# Reshaping a minibinder for a YhcH/YjgK/YiaL family protein

The target is a YhcH/YjgK/YiaL family protein from a Flavobacteriaceae bacterium.

Target sequence: MIIDTLENSDLYVTLHPNFKKAFDYLKNTNFAILPSGRQEIEGDVIFAMVNKYDTNTPDVVQLEAHKKYIDVQYVYSGSETLGFLPLTKQTPSQAYDTENDFQLFEEKYDELTFKKGMFSILYPNDIHAPGLIDKTSEAVLKIVVKVLI

Starting binder: RLRRARELRGYDHVEPLQGPDGTWYAVAYSSARGFAAYRVESPADVPEARSPPSTLERLKRALLRVLARR

All structures and binding effects here are computed predictions, with nothing measured at the bench.

## Strand 3 and helix 2

The first candidate combines Arg33Ala, Phe35Lys and Arg58Asn. On the binder's third strand, Arg33 contacts target Tyr53 and Asp54, while Phe35 lies against target Gln62, Phe102 and Leu104. Arg58, on helix 2, forms salt bridges with target Asp97 and Glu99. Predicted affinity falls, so the starting design remains the template. No reliable pose emerges, though stripping three interface side chains at once is a plausible cause.

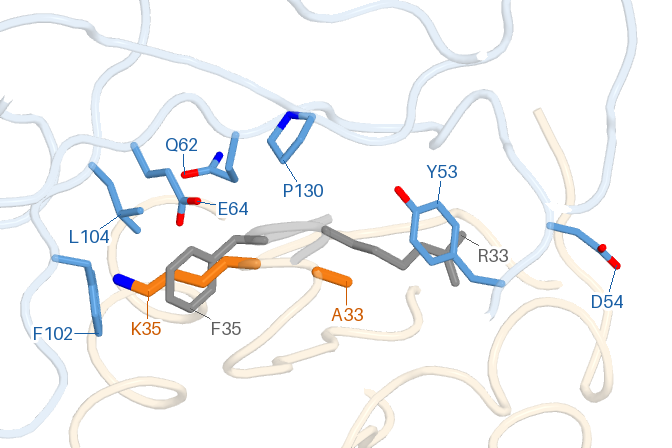
Phe35Lys and Arg33Ala overlaid on the template's pose, with old side chains gray, new ones orange, and target residues including Tyr53, Gln62 and Leu104 blue. Only one of the repeated predictions is pictured each time, with dashes for its possible hydrogen bonds; the text goes by what most predictions agree on, which may be fewer bonds.

Next, Arg33Phe puts a ring beside target Tyr53, and Arg39Lys changes a strand 3 residue that rests on target Asp59 and hydrogen-bonds to it through the backbone. The pair underperforms in silico. Its placement is uncertain, leaving the cause open.

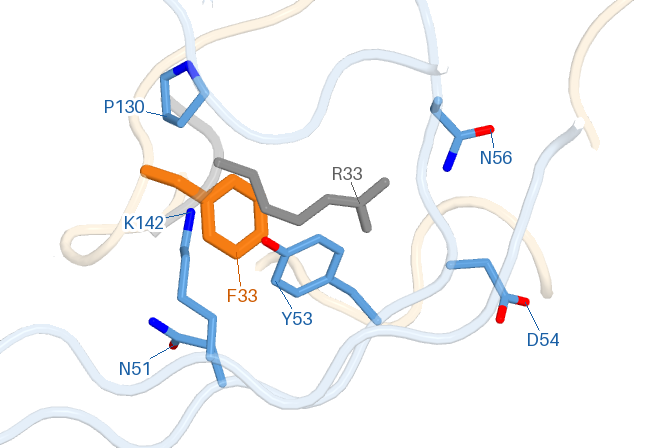
Arg33Phe near target Tyr53, Asp54 and Asn56.

His13Phe alters a strand 1 position with no stable target contact, while Arg58Met removes the charge facing target Asp97 and Glu99. This candidate is expected to enhance affinity and becomes the template. Met58 keeps arginine's packing against target Gln94, Phe13 finds no steady partner, and binder Ser31 gains contacts with target Met49 and Asn51. The salt bridges appear dispensable, although either mutation could supply the gain.

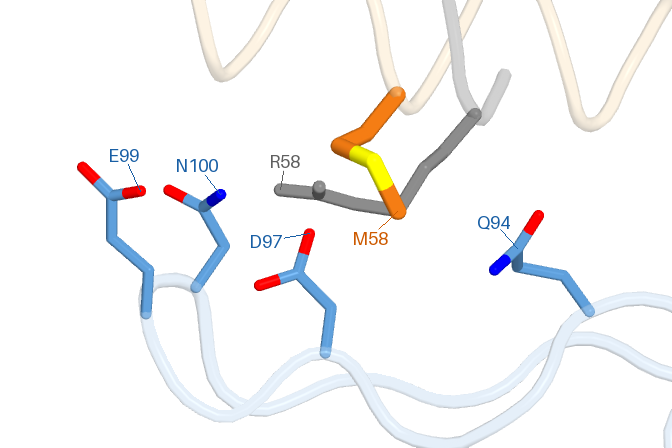
Arg58Met beside target Gln94, Asp97 and Glu99.

## Around helix 1 and the loops

Ala32Val enlarges a loop residue touching target Asn51, Tyr53 and Lys142, and Tyr38Phe removes a hydroxyl from a strand 3 residue that hydrogen-bonds to target Asn56. The result is inferior by the score. Val32 reaches target Met49 and Val144, but binder Ser31 loses its new contacts, and Phe38 packs without the hydrogen bond. Extra nonpolar contact may not repay the lost polar bonds.

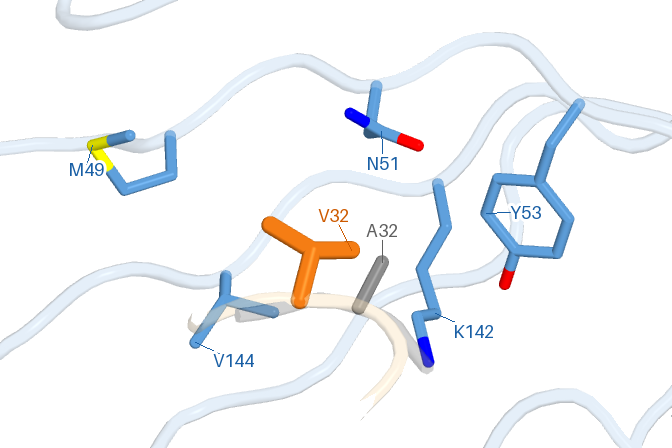
Ala32Val among target Met49, Asn51, Lys142 and Val144.

Arg6Glu reverses a helix 1 charge paired with target Asp54, while Val66Leu enlarges a helix 2 residue against target Glu106. Together they are predicted to be damaging. There is no dependable pose, but repulsion between Glu6 and the target's aspartate is a reasonable suspect.

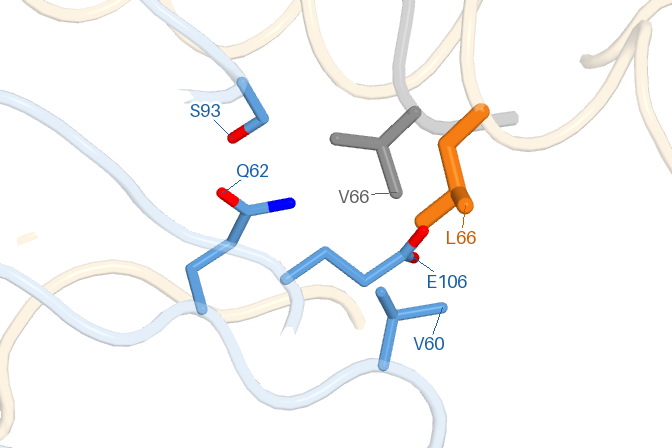
Val66Leu near target Val60, Gln62 and Glu106.

Gly10Glu adds an acid to a loop that grazes target Lys52, and Phe35Met replaces the ring lying on target Gln62 and Leu104. Predicted affinity falls sharply. The binder cannot be placed with confidence, so a crowded loop and lost aromatic packing are only guesses.

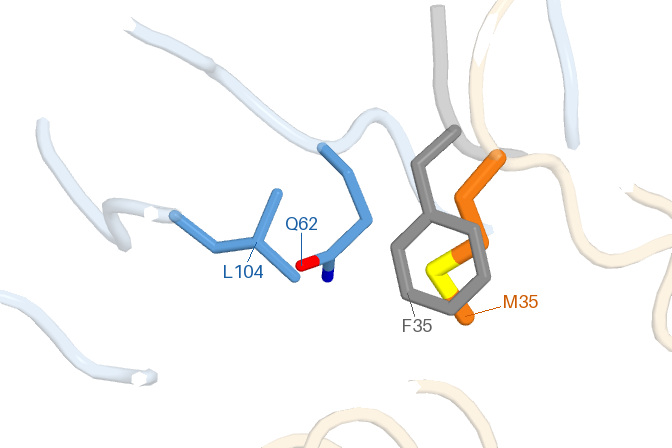
Phe35Met beside target Gln62 and Leu104.

Two arginines change in the next candidate: Arg9Trp on helix 1, at a salt bridge with target Asp54, and Arg39His, at the backbone bond to target Asp59. The combination is expected to reduce affinity. No clear pose is available, but losing positive charge near two target acids may contribute.

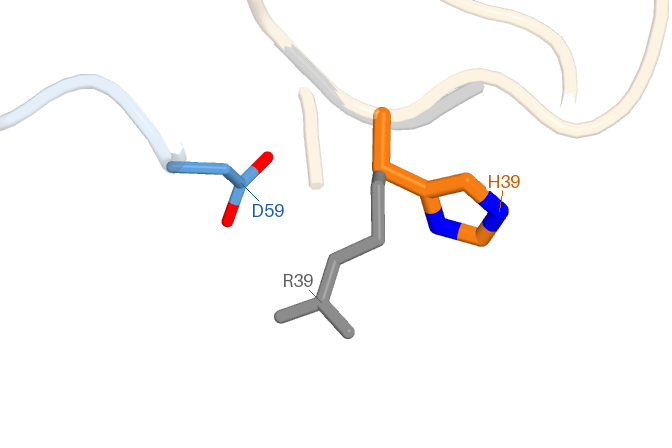
Arg39His next to target Asp59.

## Helix 2 and the neighboring strands

Ser51Gly changes a loop residue with no lasting target contact, and Thr55Ile replaces a helix 2 residue hydrogen-bonded to target Asn100. This pair outperforms the template in silico and is carried forward. Ile55 now packs against that asparagine, and binder Val66 reaches target Gln62. Nonpolar contact may suit this spot, or glycine may help the helix settle.

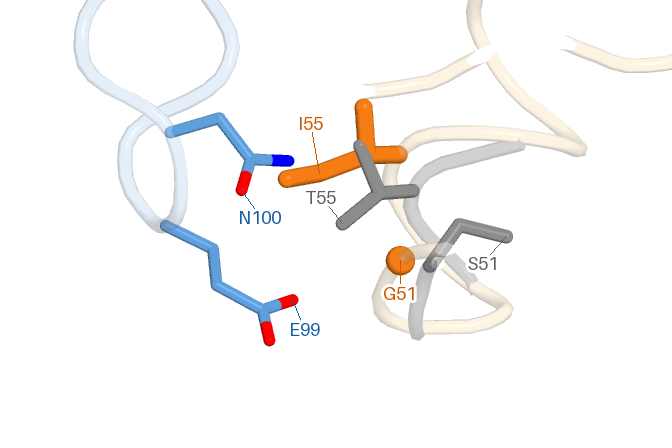
Thr55Ile and Ser51Gly with target Glu99 and Asn100.

Arg39Gln removes the charge beside target Asp59, while Arg65Glu reverses a helix 2 charge that hydrogen-bonds to the backbone of target Ser93. The candidate is far inferior by the score and has no trustworthy pose. Glutamate cannot donate hydrogen bonds as arginine does, and both mutations could weaken attraction to this acidic surface.

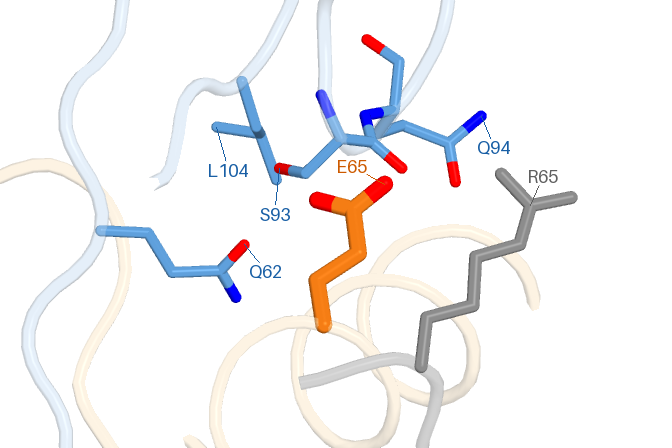
Arg65Glu overlaid on the template's pose near target Ser93 and Gln94.

Arg9Lys keeps the charge of a residue now just brushing target Lys52 and Tyr53. With it comes Gly34Glu, where strand 3 skims target Glu64 and Pro130. These mutations are predicted to be severely damaging. The pose is unresolved, but a glutamate at binder position 34 could both crowd the target and repel its Glu64.

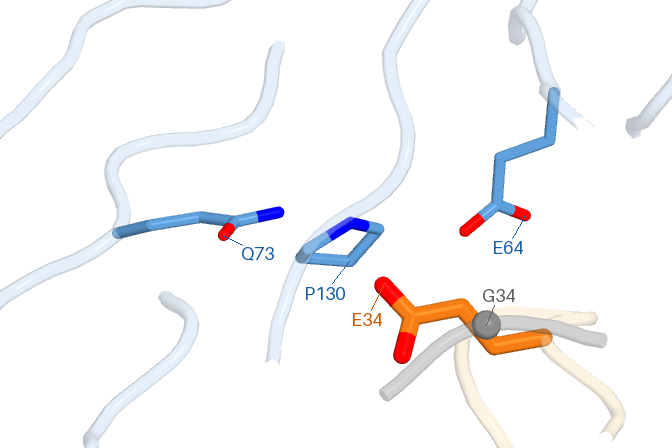
Gly34Glu overlaid on the template's pose near target Glu64, Gln73 and Pro130.

Tyr29Phe takes the hydroxyl off a strand 2 ring resting on target Glu64, and Ala36Asp adds charge against target Pro58. Predicted affinity drops. Phe29 retains only a glancing contact, while Asp36 still meets the proline. The hydroxyl may help engage the target's glutamate, and proline's nonpolar ring offers an acid little.

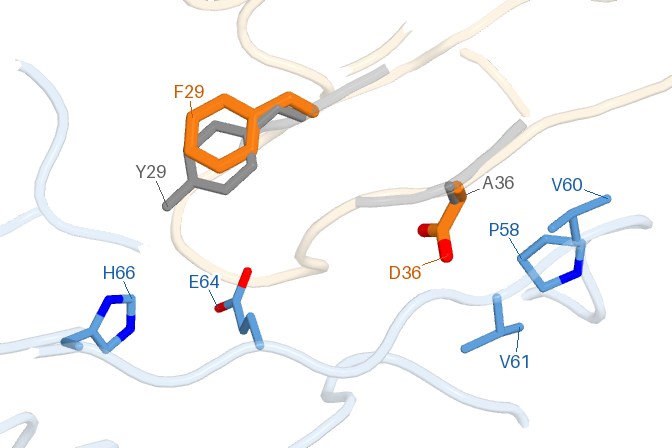
Ala36Asp and Tyr29Phe with target Pro58, Val60 and Glu64.

Arg6His changes the salt-bridge partner of target Asp54, Ser30Thr alters a strand 2 residue without steady contacts, and Met58Ser shortens the side chain covering target Gln94 and Phe102. The trio underperforms by a wide margin in silico. His6 loses the bridge, Thr30 grazes target Asn51, and Ser58 trades its Gln94 packing for a hydrogen bond to target Asp97. New polar contacts, including some from binder Arg3, apparently fail to compensate.

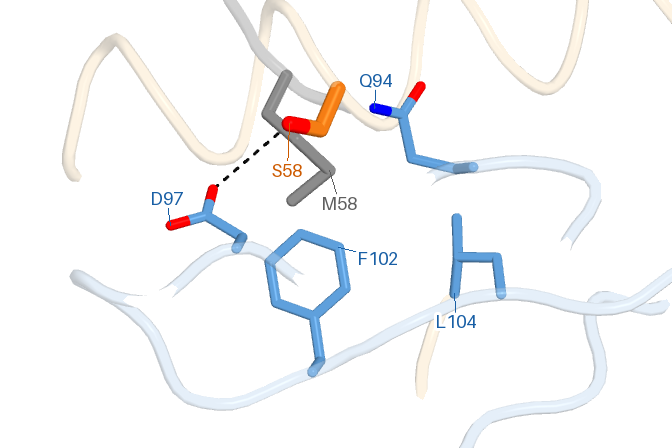
Met58Ser among target Gln94, Asp97 and Phe102.

## Strand 1 and the loop before it

Gly10Ser adds a small side chain to the loop brushing target Lys52. It arrives with Glu15Val and Leu17Val, at strand 1 positions lacking stable target contacts. Predicted affinity rises substantially, making this the new template. Ser10 rests against target Tyr53, and binder Arg33 gains a hydrogen bond to target Asn56. The valines stay off the interface but may stabilize the strand, as beta-branched residues often do, so serine cannot take sole credit.

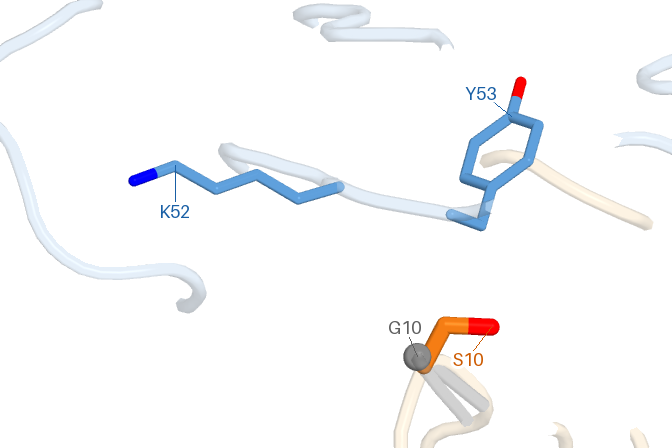
Gly10Ser beside target Lys52 and Tyr53.

Asp12Ser and Phe13Ser shrink strand 1 residues that lightly touch target Met49 and Asn100, respectively, while Phe35Leu replaces the ring on target Gln62 and Leu104. The set is expected to reduce affinity. Neither serine holds a contact, but Leu35 keeps both partners and adds a backbone hydrogen bond to the glutamine. These contacts do not clearly explain the decline.

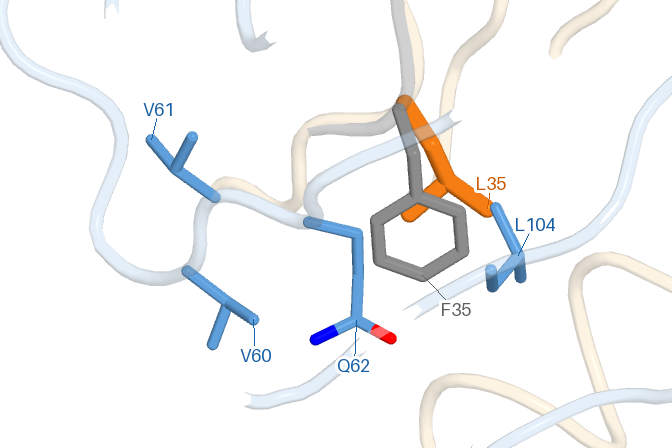
Phe35Leu against target Gln62 and Leu104.

## The start of helix 2

Ala28Val changes a strand 2 residue off the interface. Ile55Thr and Met58Arg restore the original residues at positions now packed against target Gln94, Asp97, Asn100 and Phe102. This candidate is inferior by the score. Thr55 forms hydrogen bonds and Arg58 regains its salt bridge to target Asp97, but binder Ser10 and Arg33 lose contacts. That fits a preference for nonpolar packing here, though Ala28Val could share the blame.

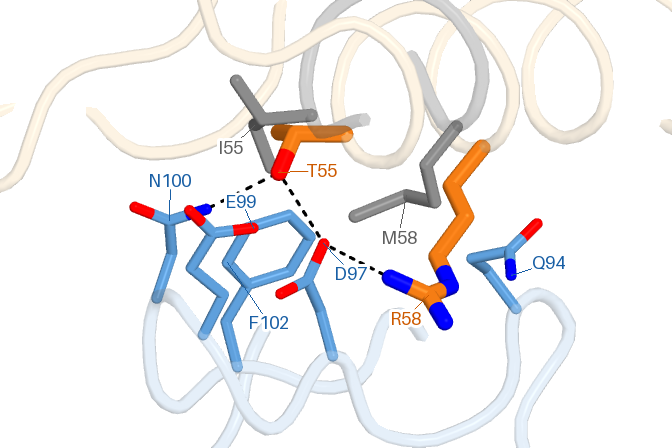
Ile55Thr and Met58Arg facing target Gln94, Asp97, Asn100 and Phe102.

Ala49Pro and Pro52Ser relocate a proline within the loop before helix 2, where neither position steadily touches the target. The move is predicted to be tolerated, with essentially no change, and the template is kept. Pro49 finds no partner and Ser52 only grazes target Glu99, suggesting these positions contribute little directly.

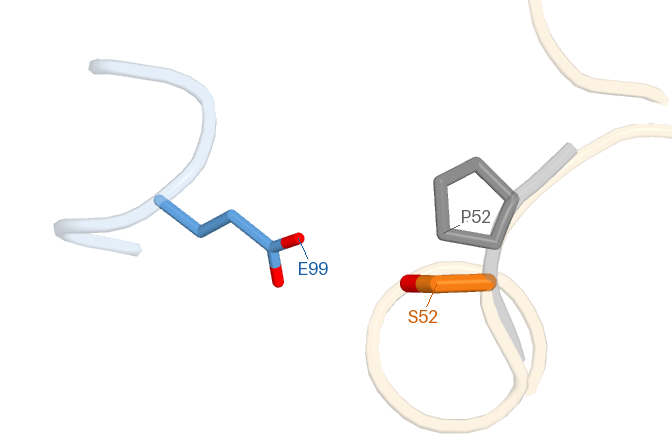
Pro52Ser near target Glu99.

## What the target favors

The best design carries Gly10Ser, His13Phe, Glu15Val, Leu17Val, Ser51Gly, Thr55Ile and Arg58Met. It is far superior to the start by the score, with a confidently modelled interface.

Final binder: RLRRARELRSYDFVVPVQGPDGTWYAVAYSSARGFAAYRVESPADVPEARGPPSILEMLKRALLRVLARR

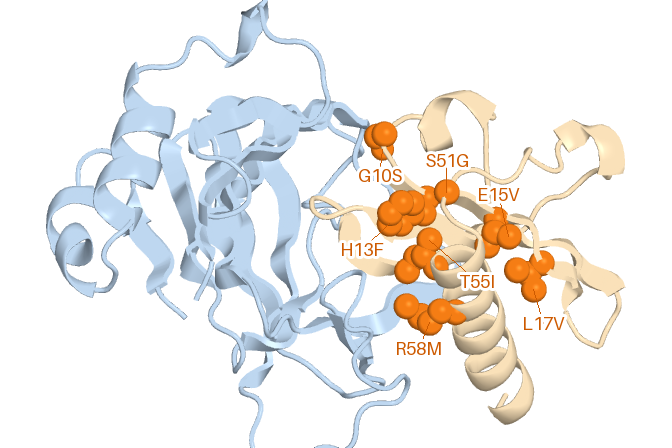
The final complex, with the target pale blue, the binder pale orange and mutated side chains as orange spheres.

The predictions favor a binder whose third strand follows the target, with Ala37 pairing backbone to backbone with target Asp59 and Val60. Around it, they favor small residues at binder positions 32, 34 and 36, phenylalanine at 35, arginines at 33 and 39, and tyrosines at 29 and 38 to hydrogen-bond with target Glu64 and Asn56.

On helix 2, the preferred pattern is nonpolar Ile55 and Met58 around target Phe102, followed by Arg65, Val66 and Arg69 engaging target Gln94, Gln62 and Glu106. A small Ser10 against target Tyr53 is favored in company with valines on strand 1.

The predictions argue against adding acids near the target's Asp54 and Glu64, removing the binder's Arg6, or trading helix 2 packing for polar contacts. Because every candidate changes several residues, each single-position preference remains an inference.